Biochemist: The target is a response regulatory domain-containing protein from Actinomycetota: MTTAAKPIIIVYSDDSSVRSAIVAALGKRVAADMPEHQIQEFATGPALRAFVDRKSASGALRADLFILDGEAVPEGGMGIARQLKDEVFNCPPVLLITGRREDAWLAAWSRAEASVIHPIDPFTLANTVADLLRTQTTASIR

The starting minibinder is: SRRRRLIKRIWQGLNRIGILIMKYRDVVRDGEPGDPEVEAKIEKIFRGIAESVRDILEAIKRLLQ

Folding the sequences together gives this model.
Amino acid sequence: MTTAAKPIIIVYSDDSSVRSAIVAALGKRVAADMPEHQIQEFATGPALRAFVDRKSASGALRADLFILDGEAVPEGGMGIARQLKDEVFNCPPVLLITGRREDAWLAAWSRAEASVIHPIDPFTLANTVADLLRTQTTASIR
Amino acid sequence: SRRRRLIKRIWQGLNRIGILIMKYRDVVRDGEPGDPEVEAKIEKIFRGIAESVRDILEAIKRLLQ
């Protein structure tokens, strides 16, 4: 018996407390009807970029969702989102965490599929992640 | 720390300016010259840049205190 492939959720922020809050909010499952997921954390843009580049080049990139901290430094999640959407074939969904409500128009420019605002609300984050993962699963069947 | 927080604010302002510059290029490339909707987007972009510059300068001022 094999489990279905676990969703792989990539989490980027330079701030370990932000990454910890994301991990805690998602728990083992984002909803009772969702499989357990795996989280891979990255603290720097270069590390995330190297991971994506290496896995893409080998055809082994398995990521089902990117959660990017828009307030991260020195590289913010919005710029990284745009780079991912420009450079990764069939880029998985991107969820941005923004620092200001009015940054929604910039999140839209990045082509992220969703955004939530700091400070992280665990319920909102988990529900948004679940929605994105459900949409990705349906799309990939086609 | 206070110093680290202020340096982070400077980076966040610089990142925002970079995004706004890239958005400006897209708006100008994709829009029609003289279109009021395009002009409004450009005005919003420059207003955002000005806000970010002010945030950066305030953070620098506080670092020097």

Structural biologist: Every structure and change in binding discussed here is a computational prediction, not an experimental observation.

Biochemist: The first trial is K44E, on the binder's second helix. What happens?

Structural biologist: Predicted affinity is about the same, so the starting design remains the reference, the best so far. Lysine and glutamate both lie against the target's W105, suggesting that this contact doesn't require a positive charge. The binder's E51 gains a salt bridge to the target's R100, without evident benefit.

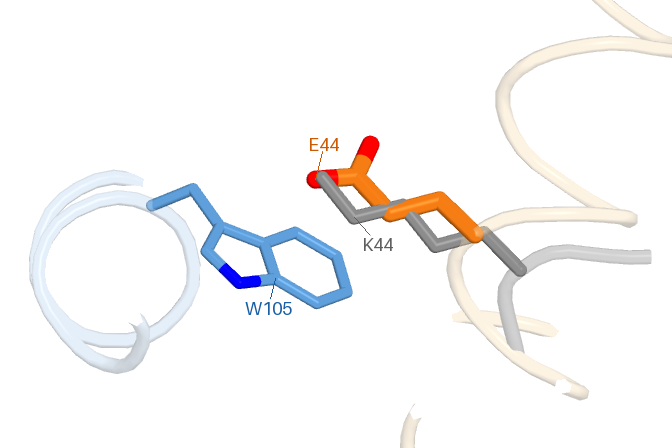
K44E beside the target's W105, with the old side chain in gray, the new one in orange and target residues in blue. Dashes in these pictures mark polar contacts in a single prediction; a bond that most other predictions lack is treated as absent in the text.

Biochemist: What about L20E+K44Q+E51R?

Structural biologist: The modelled interaction gets weaker. On the first helix, L20 rests against the target's W105 and L106, whereas glutamate only grazes L106. Q44 still meets W105, and R51 pairs with the target's E102 but approaches the like-charged R100. Putting a charge on a hydrophobic patch is a plausible cost, though the mutations aren't separated.

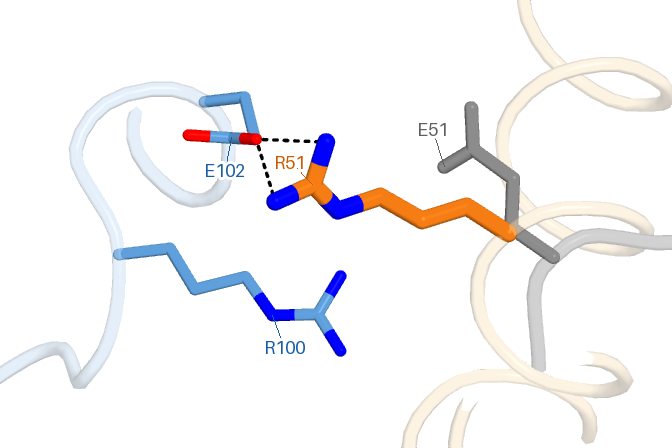
E51R with the target's R100 and E102.

Biochemist: And R16F+I19M+D26S, all on the first helix?

Structural biologist: Predicted affinity falls sharply, and the binder has no reliable placement. In the reference, R16 lies along the target's R100, I19 touches its M78, L106 and W109, and D26 forms a salt bridge with its R82 and a hydrogen bond with W109. Serine can't supply that charge, but any of the mutations could contribute.

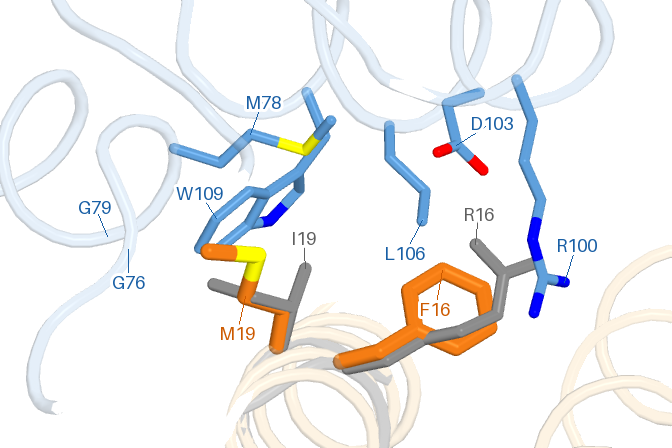
I19M and R16F, overlaid on the earlier pose, near the target's M78, R100, L106 and W109.

Biochemist: How does K8H+W11F+N15L fare?

Structural biologist: Predicted affinity is far lower, again with no dependable pose. The original residues hold a target loop: K8 touches V73, W11 covers V73 and P74, and N15 hydrogen-bonds to the P74 backbone. K8 also pairs with the target's D15. Leucine's side chain can't hydrogen-bond and phenylalanine offers less surface, so the grip on that loop may fail.

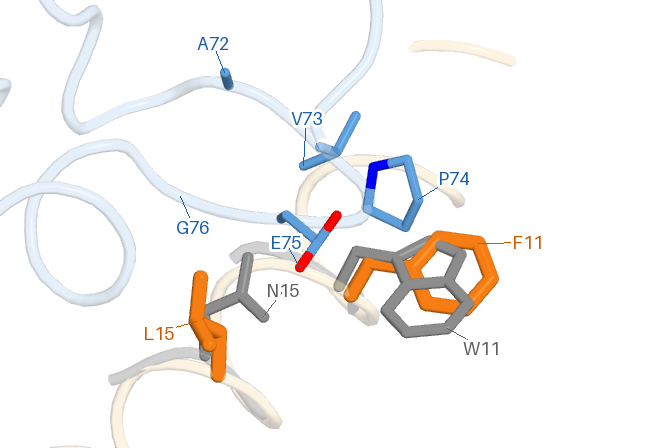
N15L and W11F, overlaid on the earlier pose, beside the target loop from A72 to G76.

Biochemist: What does K23M do?

Structural biologist: The modelled interaction gets stronger, and this becomes the reference. Lysine at this first-helix position touches the target's W105 and W109; methionine keeps both and also reaches L106. A flexible, uncharged chain probably suits that hydrophobic surface better. The binder's K8 also picks up a salt bridge to the target's D14.

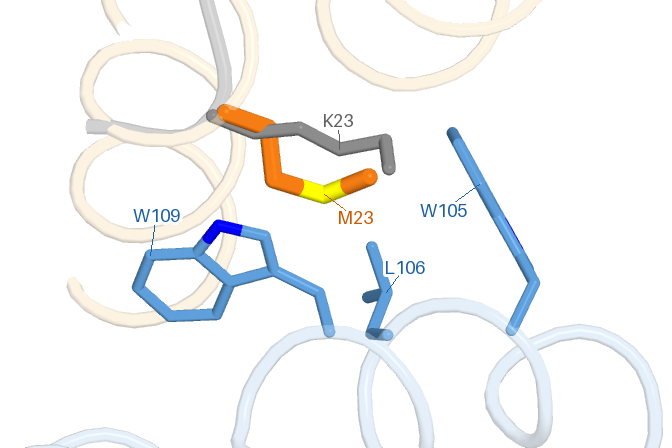
K23M among the target's W105, L106 and W109.

Biochemist: With M23 in place, what about K8N+I19V+L57E?

Structural biologist: Predicted affinity hardly moves, so the reference stands. N8 gives up the salt bridges to the target's D14 and D15 and only brushes V73, while V19 loses the target's M78. The binder's R16 drops a salt bridge to the target's D103, and position 57 makes no lasting contact either way. Those lost pairings appear dispensable here.

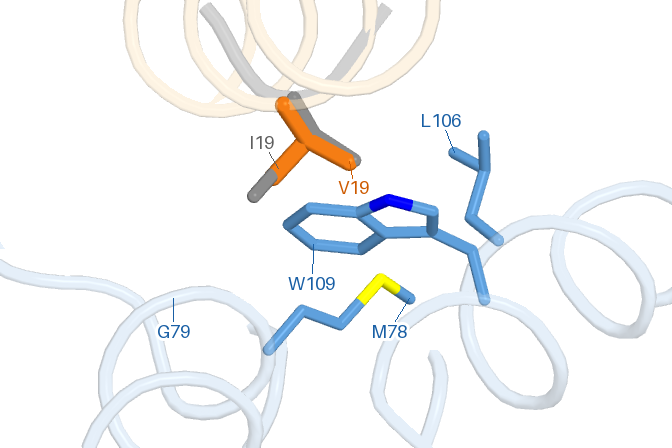
I19V near the target's M78, G79, L106 and W109.

Biochemist: And I19V alone?

Structural biologist: There is no real change in predicted affinity, and it isn't kept. Valine, one carbon shorter, loses the target's M78 but retains L106 and W109, which seems sufficient. The binder's N15 adds a hydrogen bond to the backbone of the target's A72.

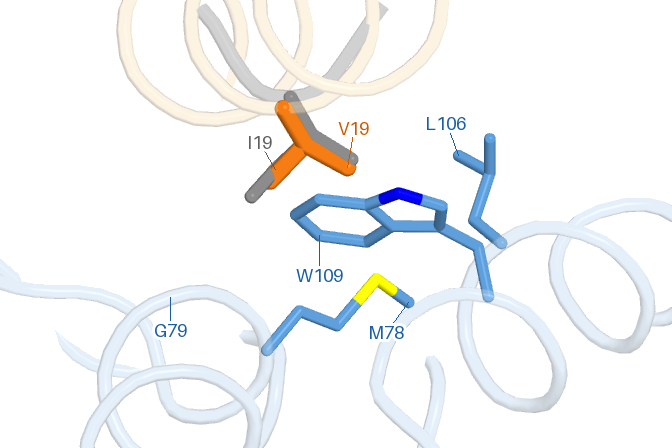
I19V on its own, facing the target's M78, L106 and W109.

Biochemist: What comes of R62E, near the end of the second helix?

Structural biologist: The modelled interaction is essentially unchanged, as is the reference. Neither side chain makes sustained contact with the target, which probably explains the tolerance. The binder's K8 loses its bridge to the target's D14 at no apparent cost.

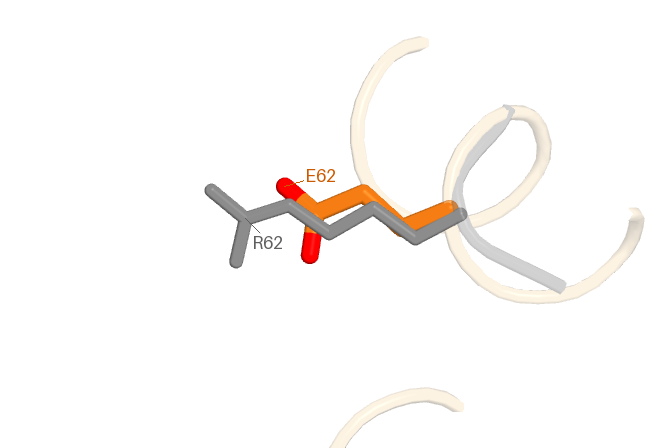
R62E, with no target residue close enough to be drawn.

Biochemist: How about M22K on the first helix?

Structural biologist: Predicted affinity stays level, so M22 remains. Lysine touches the target's W109 as methionine does, presumably through the hydrocarbon part of its chain. The binder's I19 and M23 both slip away from the target's L106, so that contact alone may not explain the earlier gain from M23.

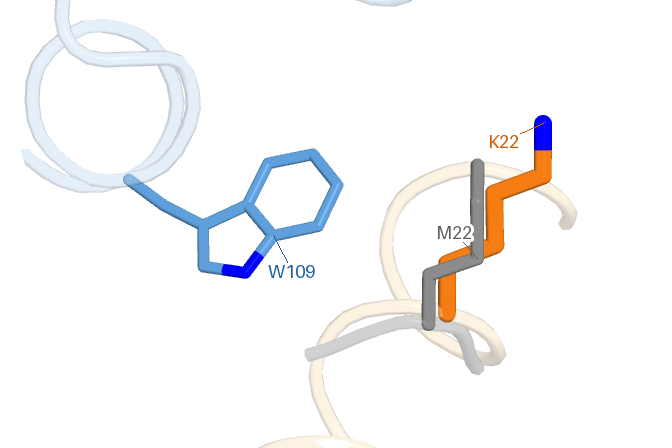
M22K against the target's W109.

Biochemist: What happens with I19M+M23R+K44A?

Structural biologist: Predicted affinity decreases. M19 trades the target's L106 for G79 while keeping M78 and W109, and A44 is too short to hold W105. R23 touches the same target residues as methionine but brings a charge back among them. Either that charge or the reduced cover on W105 and L106 could be responsible.

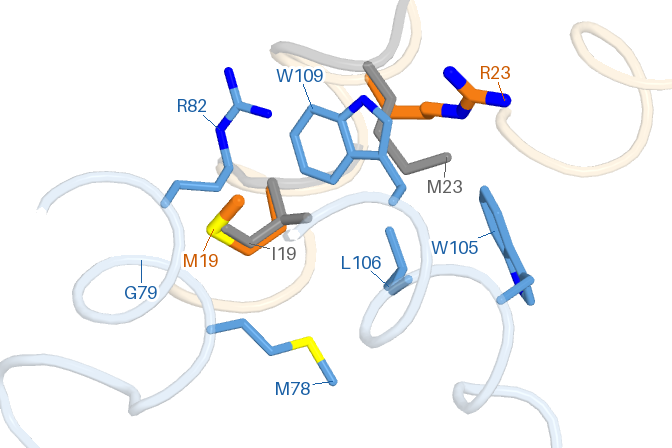
I19M and M23R near the target's M78, G79, W105, L106 and W109.

Biochemist: And E51R by itself, on the second helix?

Structural biologist: Predicted affinity holds about steady, and the reference stays. Glutamate's salt bridge to the target's R100 is exchanged for arginine's to E102. With a partner available for either charge, the swap looks even. It also makes E51R a less likely cause of the decline with L20E+K44Q+E51R.

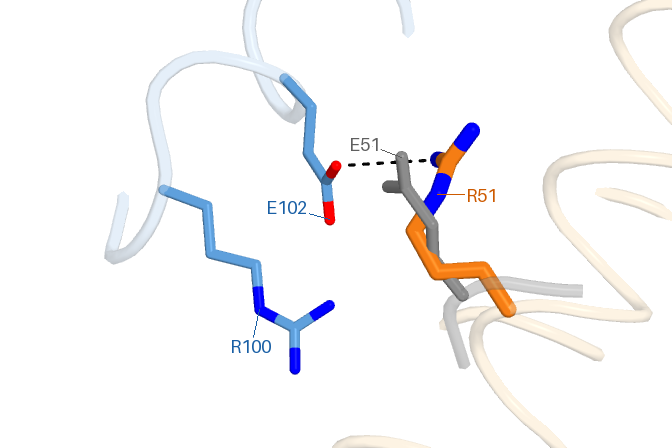
E51R alone, beside the target's R100 and E102.

Biochemist: What about N15S+R16L+D26M?

Structural biologist: The modelled interaction gets much weaker, with no trustworthy binding arrangement. In the reference, N15 bonds to the target's P74 backbone, R16 pairs with its D103 and touches L106, and D26 holds its R82 and W109. Removing these polar anchors together probably costs too much, though I can't apportion the loss.

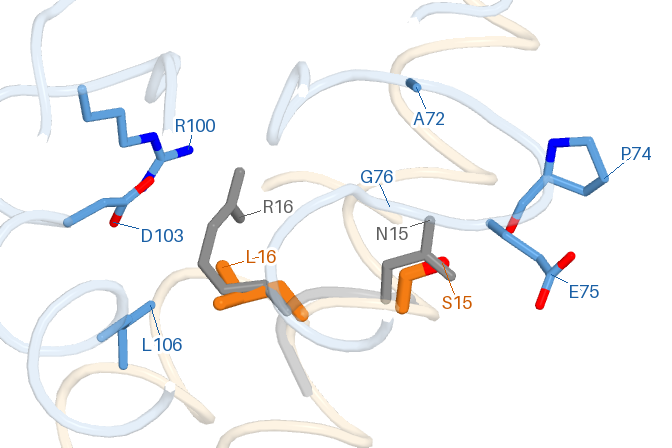
R16L and N15S, overlaid on the earlier pose, near the target's P74, R100, D103 and L106.

Biochemist: How does N15F+M23R+K44E turn out?

Structural biologist: Predicted affinity falls steeply, and the pose is uncertain. E44 is tolerated in the starting design, and R23 appears in an earlier variant that still docks. That casts suspicion on F15, which is bulky and can't replace asparagine's hydrogen bond to the target's P74, but no trial isolates it.

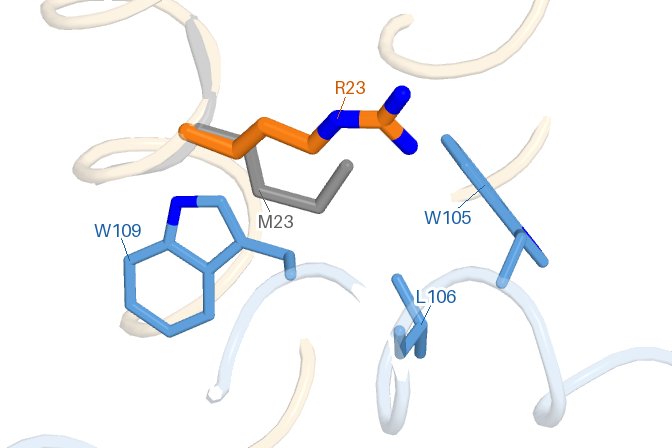
M23R, overlaid on the earlier pose, with the target's W105, L106 and W109.

Biochemist: What does K8N+I19V+K44R give?

Structural biologist: Predicted affinity rises, making this the new reference. N8 touches the target's V73 without lysine's salt bridges, V19 keeps L106 and W109, and R44 lies against W105. The binder's Q12 also gains contact with V73. Since K8N+I19V+L57E is neutral, R44 is a reasonable candidate, as its flat guanidinium group can pair well with an aromatic ring. Still, the gain belongs to the combination.

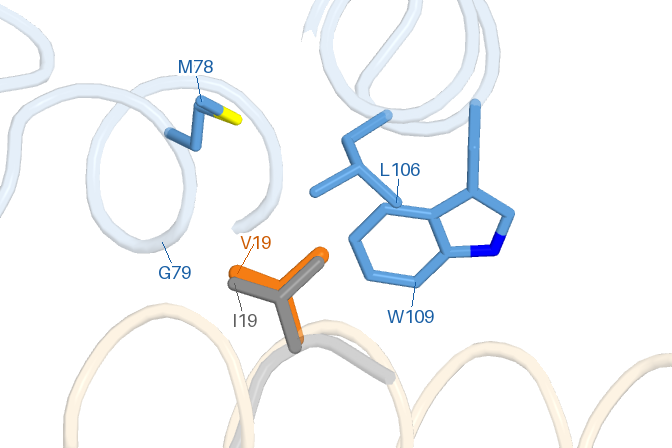
I19V in this combination, near the target's M78, L106 and W109.

Biochemist: From that reference, what about M23L?

Structural biologist: Predicted affinity is much the same, so methionine stays. Leucine keeps the target's W105 and W109 but misses L106. The binder's R16 shifts from the target's L106 toward D103, and V19 reaches the target's M78. An uncharged, hydrophobic chain against both tryptophans seems to be what matters here.

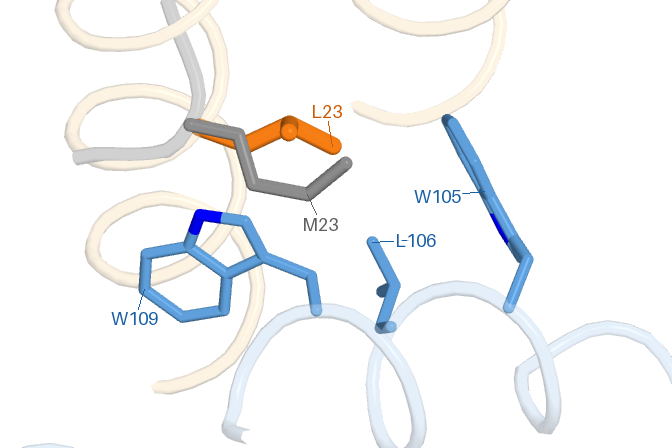
M23L beside the target's W105, L106 and W109.

Biochemist: And L20V?

Structural biologist: Predicted affinity decreases greatly. Leucine spans the target's W105 and L106, while valine reaches only W105. The binder's N15 gains a bond to the target's A72 backbone, which doesn't compensate. This single mutation suggests that leucine's reach and shape matter, and valine's lower helix propensity may add to the cost.

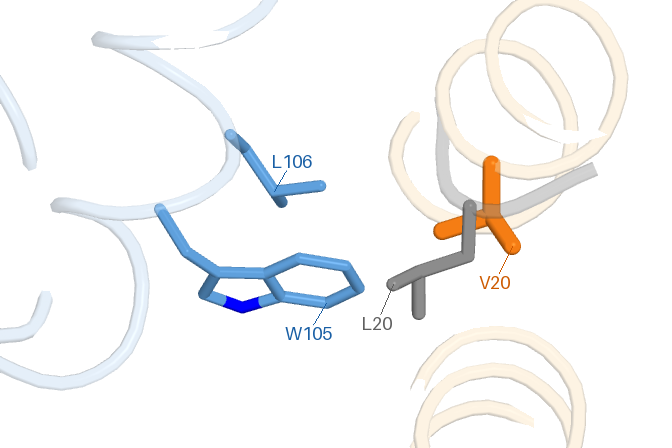
L20V with the target's W105 and L106.

Biochemist: What happens with N8K+V19I+R44M?

Structural biologist: The modelled interaction gets weaker. K8 regains its bridge to the target's D15, I19 recovers M78, and M44 still touches W105, while the binder's Q12 loses the target's V73. These contacts don't readily explain the decline. With positions 8 and 19 restored and R44 gone, the result again supports the reference's combination without singling out one member.

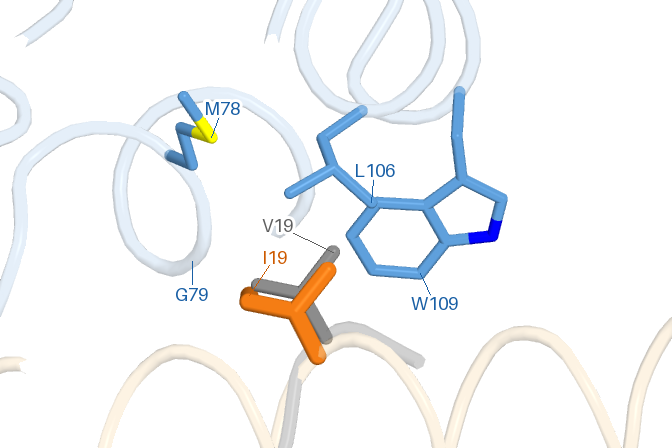
V19I near the target's M78, G79, L106 and W109.

Biochemist: How about R16H+L20F+I45V?

Structural biologist: Predicted affinity is much lower. R16 lies along the target's R100 and L106, whereas histidine only skims E71, M78, R100 and D103. F20 still touches the target's W105 and L106, though perhaps with a poorer fit, and V45 on the second helix loses W105. Looser packing at several positions could add up.

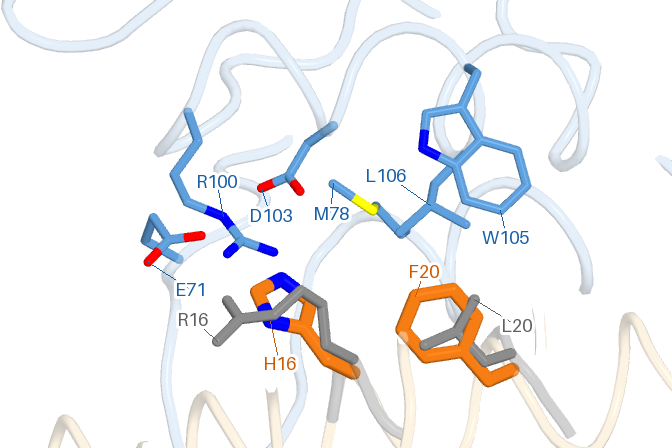
R16H and L20F among the target's E71, M78, R100, D103, W105 and L106.

Biochemist: And R16Y+V19F+E51K?

Structural biologist: Predicted affinity falls a long way. Y16 touches the target's M78, R100 and L106 and hydrogen-bonds to D103, and F19 spreads onto M78, G79 and S110. However, K51 approaches the positive R100, the binder's D26 loses its hydrogen bond to the target's W109, and Q12 loses the target's V73. The larger rings may disturb the surrounding fit despite their added contacts.

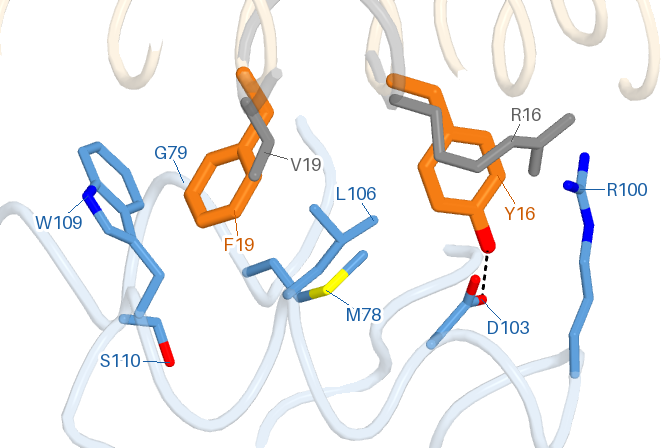
R16Y and V19F near the target's M78, R100, D103, L106, W109 and S110.

Biochemist: Which design is best overall?

Structural biologist: The one carrying K8N+I19V+K23M+K44R, with far higher predicted affinity than the start and a confidently modelled interface: SRRRRLINRIWQGLNRIGVLIMMYRDVVRDGEPGDPEVEAKIERIFRGIAESVRDILEAIKRLLQ

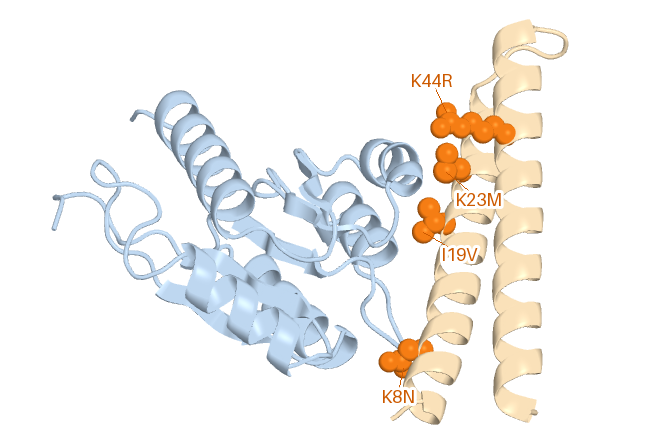
The final complex, with the target in pale blue, the binder in pale orange and side chains that differ from the start as orange spheres.

Biochemist: So what does this target want from a binder?

Structural biologist: The predictions favor close hydrophobic cover of the target's W105, L106 and W109. On the binder, that means leucine at 20, methionine or leucine at 23, and valine or isoleucine at 19, with I45 and a long side chain at 44 against W105. The best design has arginine at 44, together with N8 and V19.

Around that patch, they favor keeping W11 and Q12 on the target's E71 to P74 loop, N15 bonded to the P74 backbone, R16 along the target's R100 and L106, and D26 paired with its R82 and W109. The binder's D55 also bridges to the target's R100. Among these, W11, N15, R16 and D26 change only in combinations, and Q12 and D55 never do, so their individual importance is uncertain.

Binder positions 22, 51 and 62 tolerate the charge changes tried singly, and extra salt bridges don't reliably raise predicted affinity. The clearest thing to avoid is shortening L20. With less certainty, the predictions also disfavor a charge at 20 or 23, aromatic rings at 16 or 19, and giving up the polar contacts of N15 and D26.